The target is L-malyl-CoA/beta-methylmalyl-CoA lyase (citE1) from Haloarcula marismortui: MTRLCRTFQTAPAAIPNDNSAKFLVSGLTSKGFQAPDWLVPDIEDGTAPSMKDEAVDNIIEHIPDHADDFAGDILPRVEWAYDDANARERGIEQVTRLAEAVGEELDGFVFPKVGRLDDVRDAAGVIADAERDAGLPEGTLEMAIILETAPGRSDLREICQYATDSRLSGLVFGPVDYTAELGGRTLDGERPRWDGLLEALSNETSAADIVAIGGPFDQLFHERAGVTYYNAEGYADQVAYEATIGIDGSWSLHPKQTEQANRIHMPTVEEMERDLHKIESFNEAKREGTGAVVVDGQMVDEATYKNFANTVKTVRAIDETHPAQTEAYYDDDLLARARDVELIFG

The starting binder is a nanobody (VHH): QVQLQESGGGLVQPGGSLRLSCAASGYTFDEMEMSWVRQAPGEGREWVSYISESGGSTYYADSVKGRFTIARDNVKNTLYLLMDSLKSDDTAVYYCAHGFQVYGMGTYRFGIDVWGQGTQVTVSS

Structure prediction before any mutation:
């Protein structure tokens, strides 16, 4: 159940700079809480329109140098659109080239602007063909999609049901393209919140046991008295909201956002202490032959125990991937308890 | 996590010089673009100068160009502002600041995210 994706960090794979791979390499080499769970080398909207081929070249050049030291997953975002045959053709070429050259170092691909389920199946087929052509075992490369079209939204349930026995492992919300496709507008600086869509996304992905990822926070900066400031509070508010409604991870445009989102998606010290106490108390009562257990006024049975166990499983997943983060976030004693406690029901 | 602390401010006469320092704590100082920003009494903040991660690129506001020099020492994790030919208009609290860029949709966007506590510079006869 615990697919780790607190952060989905897009990093332009090429930019108009003497070091065109600057942001790609920065994403590959970030440390501590700036290290994302999913790094998304971005060929699509994150890369300058004239630099798509250079973006692919940069991924091929730099991934092998860094993949062994990168703890998270690497899933390039390729070009695609359900209603644009040219974008689809470029995406097929990008997947094919990347799978052949660096497919052993990649974990999958992200497809933007997907349509109905049939389009999602087509995208999965592109990955399958690329695996075969590259000599990779079937199912080596996973797929995430960006839910940002009206047809995609219409088929949300069917797409999630398809994921239960396929390479599709995550759905990501794309609010800017979604709003544009619906003919929506930003009035007086107010952006649509899409709370109903995010709740549906959380529900349907949970039913399919795959990850849900929120959309980018495009209000990155605000200007005051001629100086432009990073909007840290706005991003934190969005990430916190996403976490409260069960979205598994947040979209990040930079390691600074990744650090905020990684921290916000950590189980808090208070949550860990609470849930560990309930698990430890139940385990002790079970060893003493006690049946139903009340801990701090709450009846603990198998179903409620699993909720507490999810906290520990989440921390363990983070700890396995990023021990420097858990060791910095939790004191030694609390982390040792999380590492050691027996999960009788899980 | 970066913390910034300025020093070196004080009272000087017009035409005088000062050197401001900014001590940074954090393991990634040499990956950080840095700026100086100032705030005069009763006014908004004004960007003063910028330096790239390596120190290879520097930029200055027109109001200080030719009089101020930004520099950094990535071994000591220290940012400097050398201020010459000071004028009464330079009286302000000076802040050391870190910011970053993102690129997308064909454009760069930039903003400052970390500020020091500031150091007072007063230019008065």
């Amino acid at each position: 159940m615990t697919r780790l994706c607190r952060t989905f960090q897009t990093a332009p794979a090429a930019i108009p700079n003497d070091n065109s791979a600057k942001f790609l390499v920065s994403g590959l080499t970030s440390k501590g809480f700036q290290a994302p769970d999913w790094l998304v080398p971005d060929i699509e909207d994150g890369t300058a329109p004239s630099m798509k081929d250079e973006a692919v070249d940069n991924i091929i050049e730099h991934i092998p140098d860094h993949a062994d030291d990168f703890a998270g997953d690497i899933l390039p975002r390729v070009e695609w659109a359900y209603d644009d045959a040219n974008a689809r053709e470029r995406g097929i070429e990008q997947v094919t080239r990347l799978a052949e050259a660096v497919g052993e170092e990649l974990d999958g691909f992200v497809f933007p602007k997907v349509g109905r389920l049939d389009d999602v199946r087509d995208a999965a087929g592109v990955i399958a063909d690329a695996e075969r052509d590259a000599g990779l075992p079937e199912g080596t490369l996973e797929m995430a999609i960006i839910l940002e079209t009206a047809p995609g939204r219409s088929d949300l349930r069917e797409i999630c049901q398809y994921a239960t026995d396929s390479r599709l492992s995550g759905l990501v919300f794309g609010p800017v393209d979604y709003t544009a496709e619906l003919g929506g507008r930003t009035l007086d600086g107010e952006r649509p919140r899409w709370d109903g869509l995010l709740e549906a996304l959380s529900n349907e992905t949970s039913a399919a046991d795959i990850v849900a990822i929120g959309g980018p926070f495009d209000q990155l900066f605000h200007e005051r008295a001629g100086v432009t400031y990073y909007n840290a509070e706005g991003y934190a508010d969005q990430v916190a909201y996403e976490a409260t409604i069960g979205i598994d991870g947040s979209w990040s445009l930079h390691p600074k956002q990744t650090e905020q989102a990684n921290r916000i998606h950590m189980p808090t010290v208070e949550e860990m202490e609470r849930d560990l106490h309930k698990i430890e108390s139940f385990n002790e009562a079970k060893r003493e032959g006690t049946g139903a257990v009340v801990v701090d006024g709450q009846m603990v049975d198998e179903a409620t125990y699993k909720n507490f166990a999810n906290t520990v499983k989440t921390v363990r997943a983070i700890d396995e991937t990023h021990p420097a983060q858990t060791e910095a976030y939790y004191d030694d004693d609390l982390l040792a308890r999380a590492r050691d406690v027996e999960l009788i029901f899980g | 996590q970066v913390q910034l602390q300025e020093s070196g401010g004080g009272l000087v006469q017009p035409g005088g010089s000062l050197r401001l320092s900014c001590a940074a704590s954090g393991y990634t100082f040499d990956e950080m673009e840095m700026s100086w920003v100032r705030q005069a009494p009763g006014e908004g903040r004004e960007w003063v100068s910028y330096i790239s991660e390596s120190g290879g690129s520097t930029y200055y506001a027109d109001s200080v160009k030719g009089r101020f020099t930004i520099a950094r020492d990535n071994v000591k994790n220290t940012l400097y502002l050398l201020m010459d030919s000071l004028k009464s208009d330079d009286t302000a609290v000076y802040y050391c600041a870190h910011g970053f860029q993102v690129y997308g949709m064909g454009t760069y966007r930039f903003g400052i995210d970390v500020w020091g506590q500031g150091t007072q510079v007063t230019v008065s006869s």

The nanobody meets the site mainly through CDR3. Binder F100 rests against target F221, Y230, H254 and K256, while binder Y103 and Y108 cover target I15 and P16. Binder I112 pairs its backbone with a target strand, and salt bridges join binder E53, R109 and D113 to target K22, D218 and K256, respectively.

Residues are numbered sequentially along each chain, without an antibody numbering scheme. All structures and binding effects here are computed, not measured. Each design modifies the current lead, initially the starting nanobody, and is compared with it.

## Design 1: G111M and I112W

Binder G111 grazes target F221 and T228 to Y230, while I112 makes backbone hydrogen bonds with T228 and Y230. With both enlarged, computed binding goes down sharply. No reliable pose emerges. Crowding against the strand is plausible, though neither substitution can be singled out.

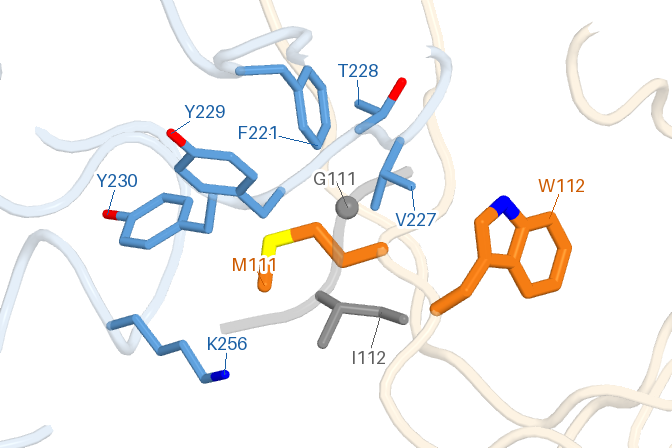
G111M and I112W beside target F221 and V227 to Y230, with old side chains gray, new ones orange and target residues blue. Dashes in these pictures mark polar contacts in a single prediction; the text goes by what most predictions agree on, which may be fewer bonds.

## Design 2: H98Y and F100G

Binder H98 has no stable contact, whereas F100 lies against target F221, Y230, H254 and K256. The pair greatly underperforms in silico. The binder cannot be placed with confidence, probably for want of the F100 ring, although H98Y may contribute.

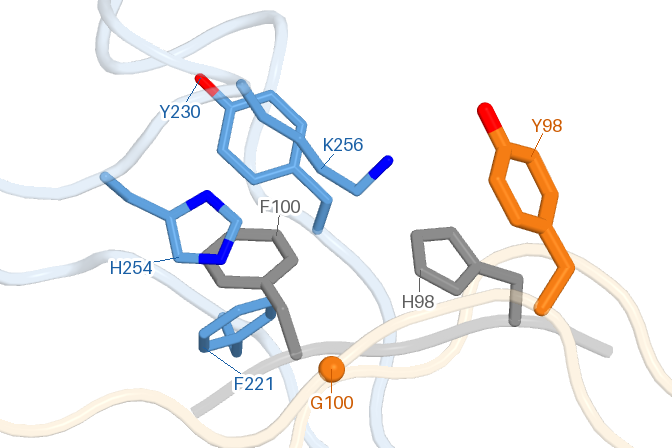
H98Y and F100G near target F221, Y230, H254 and K256.

## Design 3: I112L

Binder I112 holds target T228 and Y230 through its main chain. Computed binding is essentially unchanged, and the starting nanobody remains the current lead. Leucine keeps the same hydrogen bonds, as expected for backbone pairing.

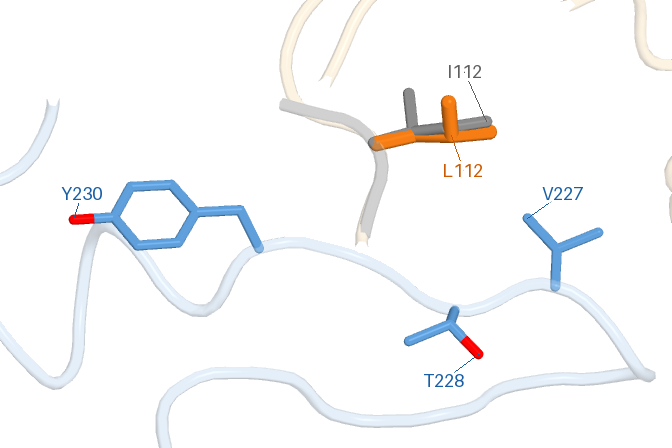
I112L beside target V227, T228 and Y230.

## Design 4: E31R and I112M

Binder E31, in CDR1, lacks a lasting contact, and I112 pairs with the target strand. The modelled interface improves slightly, making this the current lead. R31 hydrogen-bonds to target T29, while M112 preserves the pairing and leans on target V227. Either long, flexible side chain could account for the gain.

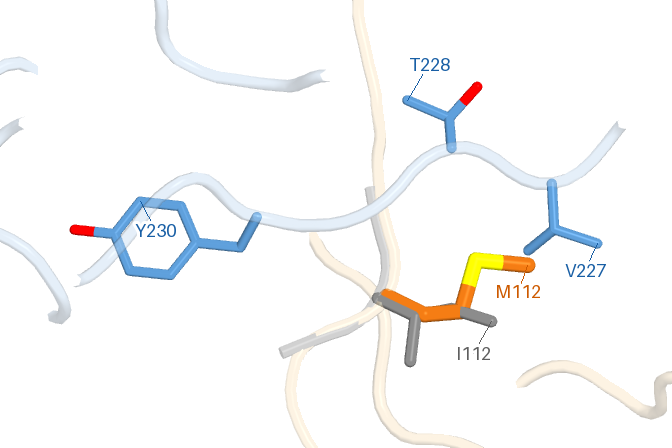
I112M beside target V227, T228 and Y230.

## Design 5: Q101Y

In CDR3, Q101 brushes target K22, F23 and H254. Computed binding goes down, so glutamine stays. Tyrosine only skims F23 and H254, and the binder shifts, perhaps to accommodate the ring. Hydrogen bonds form to target N17 and K22, but binder E53 loses its salt bridge, R31 its bond to T29, and Y103 its contact with I15.

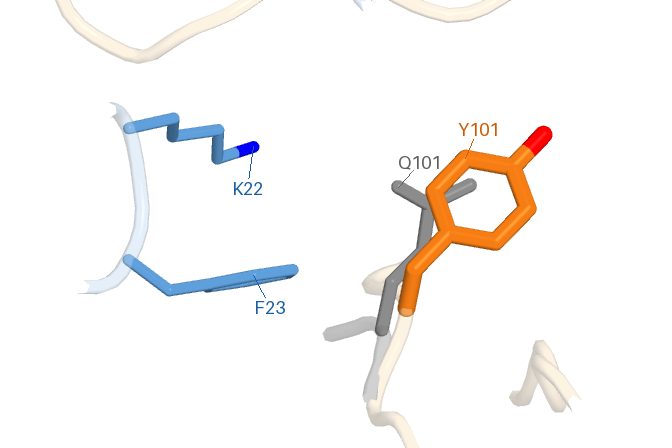
Q101Y near target K22 and F23.

## Design 6: Q101T

The same glutamine, at the margin of target K22, F23 and H254, becomes threonine. This design outperforms the current lead in silico and replaces it. T101 settles against F23, and binder R31 reaches the backbone of target S26. A compact side chain may fit this space more easily.

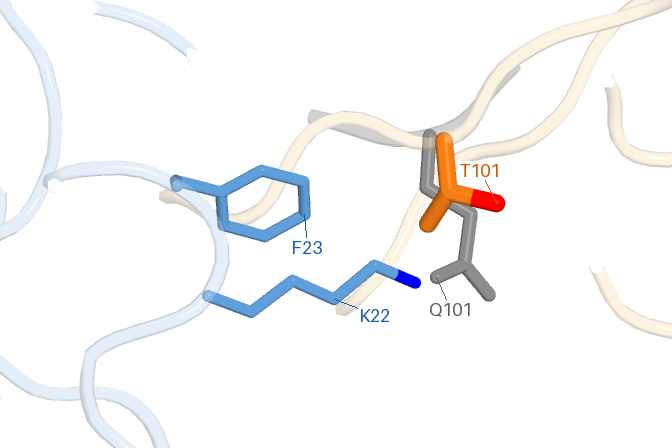
Q101T near target K22 and F23.

## Design 7: G111L

Binder G111 lightly contacts target F221, T228 and Y230. With leucine there, the modelled interface deteriorates severely, and glycine is retained. No dependable pose is found. This single substitution suggests that the strand leaves little room for bulk, or that the loop needs glycine's backbone freedom.

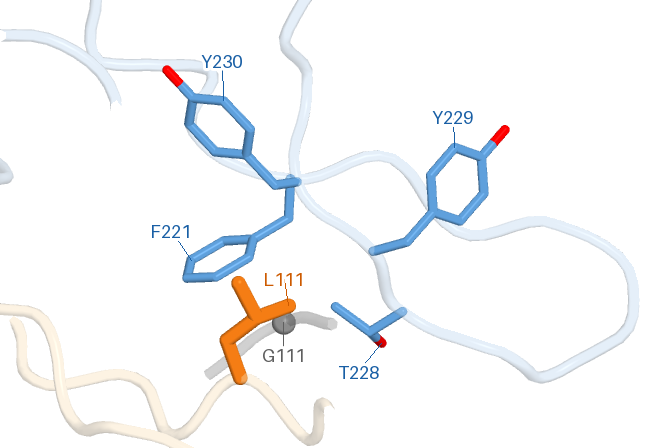
G111L beside target F221, T228, Y229 and Y230.

## Design 8: G104L

G104, another CDR3 glycine, makes no consistent target contact. Computed binding holds about level, and the current lead stands. Leucine reaches target D218 and L253, but binder R109 loses its hydrogen bond to the D218 backbone and W115 leaves target Y229. Gains and losses may cancel.

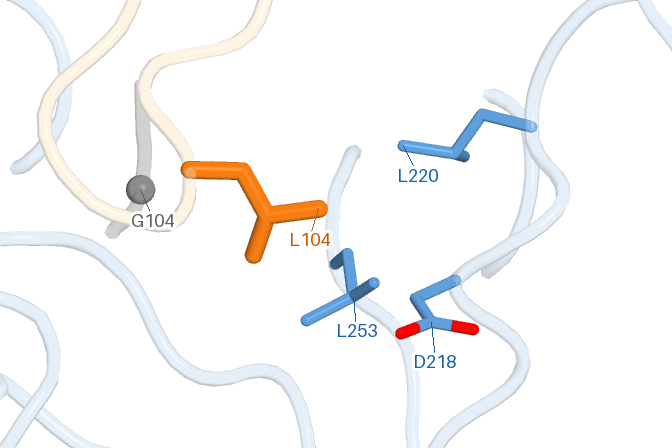
G104L near target D218, L220 and L253.

## Design 9: G104A

The unengaged binder G104 receives a methyl group. The design performs about the same in silico and is not kept. Alanine appears too short to reach the target. Elsewhere, binder R31 loses hydrogen bonds, while R45 and R109 gain contacts with target Y229 and L220, respectively.

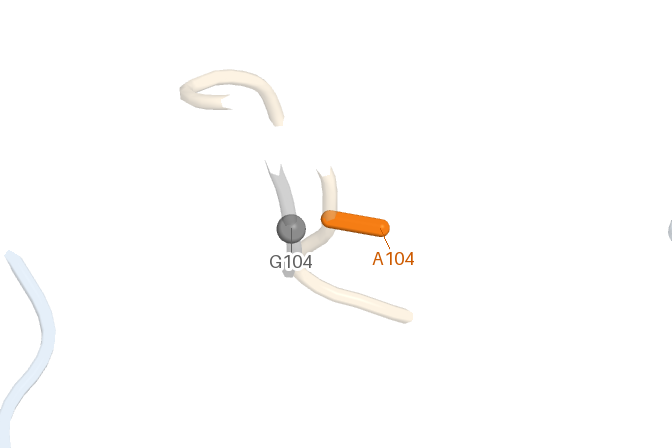
G104A, with no target residue close enough to be drawn.

## Design 10: G104Y

Binder G104, still without a partner, becomes tyrosine. Computed binding goes up slightly, and the substitution is carried forward. Y104 lies against target D218 and L253, though binder R31 gives up a hydrogen bond to target S26. Tyrosine reaches the same residues as leucine without the losses at R109 and W115, which may explain its small advantage.

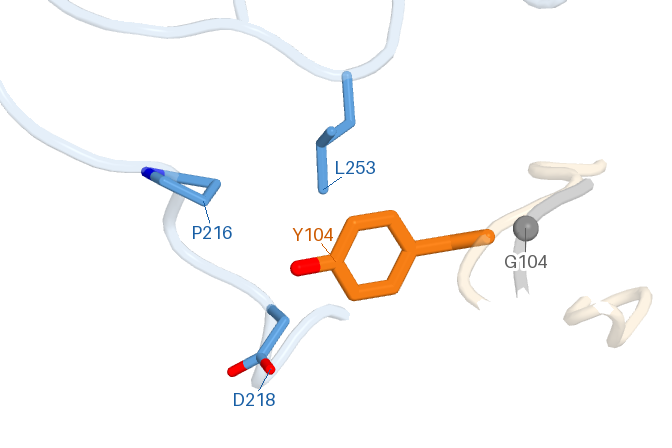
G104Y near target P216, D218 and L253.

## Design 11: T101Y and V114E

In the current lead, T101 only skims target F23 and H254, and V114, also in CDR3, has no regular contact. The pair underperforms in silico and is dropped. Neither new residue adds a contact. Binder R45 engages target A225 and V227, but R31 loses target T29 and Y108 its packing against P16. Tyrosine is suspect given design 5, although V114E is not tested alone.

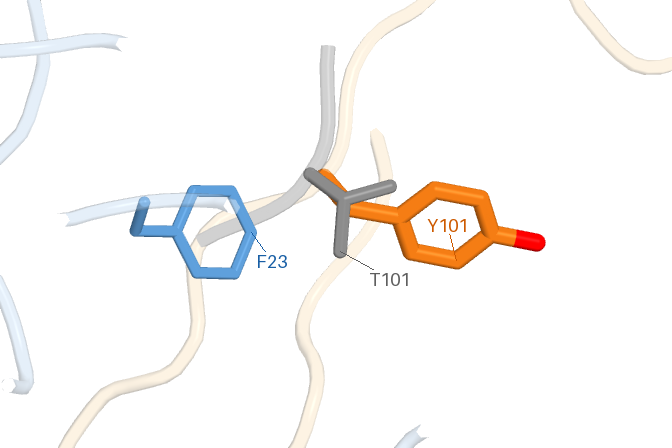
T101Y beside target F23.

## Design 12: M32W and F110H

M32, in CDR1, has no persistent contact, and F110, in CDR3, grazes target F221 and T228. The modelled interface improves, and both substitutions enter the current lead. W32 brushes target Q34 and K256, while H110 keeps the same faint contacts as phenylalanine. These small differences do not explain the gain or show which substitution supplies it.

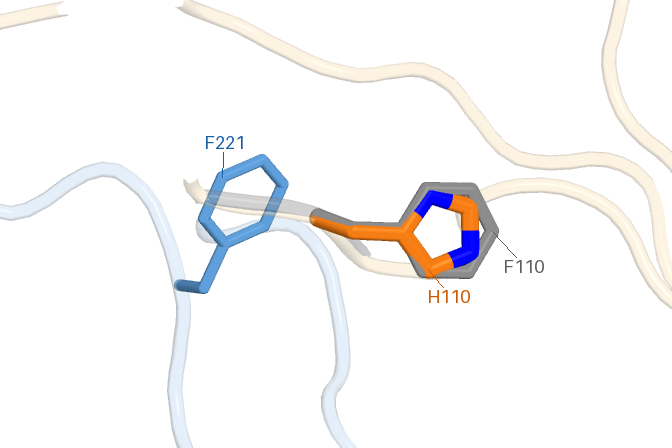
F110H beside target F221.

## Design 13: T101Y

Binder T101, lightly touching target F23 and H254, now changes alone. Computed binding falls steeply, so threonine remains. Y101 presses against target K22 and F23 and hydrogen-bonds to K22, and binder Y27 bonds to the backbone of target K31. However, binder R31 loses the target T29 backbone and W115 loses Y229. The ring may make its contacts at the expense of the overall fit.

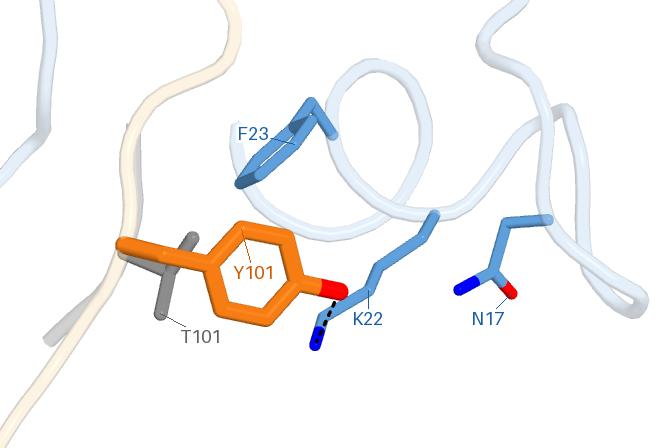
T101Y near target N17, K22 and F23.

## Design 14: H98R

H98, at the base of CDR3, has no firm contact with the target. The arginine variant outperforms the current lead in silico and takes its place. R98 sits near target K256, where like charges should repel, so its own contact does not explain the result. The benefit may be indirect, since binder W32 now rests on target H254.

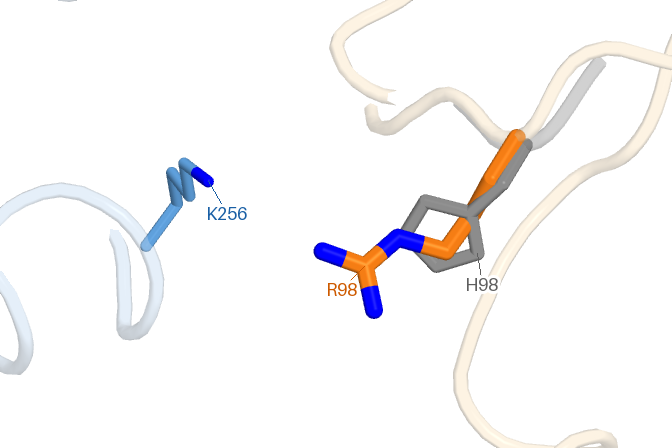
H98R near target K256.

## Design 15: W32Q

Binder W32 lies against target H254 and K256. The modelled interface deteriorates greatly, and tryptophan stays. Q32 merely grazes target Q34 and K256, binder D113 loses its packing against K256, and the hydrogen bonds of R31 rearrange. The broad indole ring probably provides a surface that glutamine cannot.

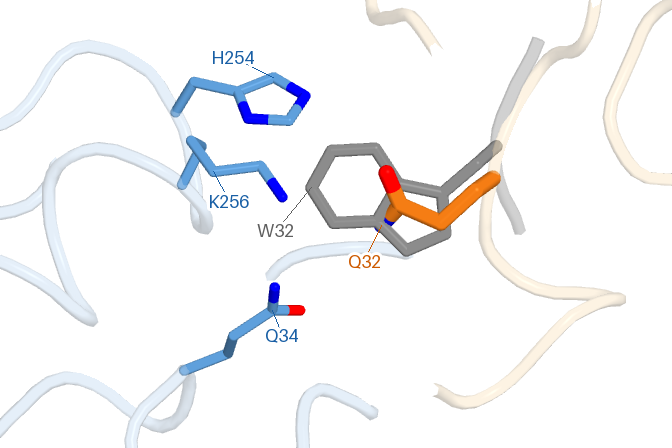
W32Q near target Q34, H254 and K256.

## Design 16: Y104N and M112Q

Binder Y104 covers target D218 and L253, and M112 pairs with target T228 and Y230. Computed binding goes down slightly, and neither substitution is kept. Q112 preserves the backbone bonds, but N104 hardly reaches L253, and binder V102 trades target H254 for L253. Lost tyrosine packing is a plausible cause, though the two effects are not separated.

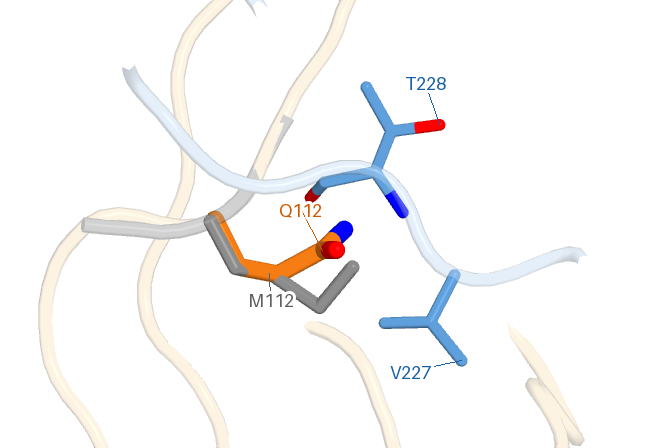
M112Q beside target V227 and T228.

## What the target favors

The best overall is design 14, which carries E31R, M32W, H98R, Q101T, G104Y, F110H and I112M. It far outperforms the starting nanobody in silico, and its interface is predicted with confidence.

Its sequence is: QVQLQESGGGLVQPGGSLRLSCAASGYTFDRWEMSWVRQAPGEGREWVSYISESGGSTYYADSVKGRFTIARDNVKNTLYLLMDSLKSDDTAVYYCARGFTVYYMGTYRHGMDVWGQGTQVTVSS

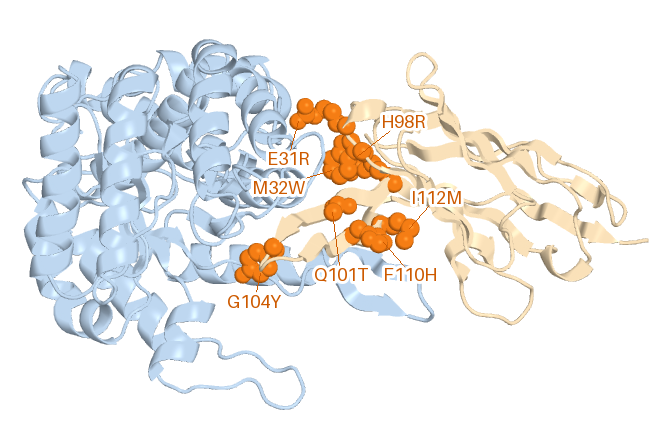
The final complex, with the target pale blue, the binder pale orange and side chains that differ from the start shown as orange spheres.

The predictions favor aromatic binder residues over several target patches: F100 and W32 around H254 and K256, Y103 and Y108 on I15 and P16, and, more modestly, Y104 on D218 and L253. Binder V102 and W115 add nonpolar contact, E53 and D113 pair with target K22 and K256, and R31 hydrogen-bonds to target S26, T29 and S30. Several of these positions are never varied, so their roles rest on the modelled structure alone. Arginine is preferred to histidine at binder position 98 despite the nearby positive charge.

Along the target strand, the predictions favor glycine at binder position 111, while 112 pairs through its backbone and accepts isoleucine, leucine or methionine. Position 101 does best with compact threonine. The changes to avoid are bulk at 111, tyrosine at 101, and loss of the ring at 32 or, probably, at 100.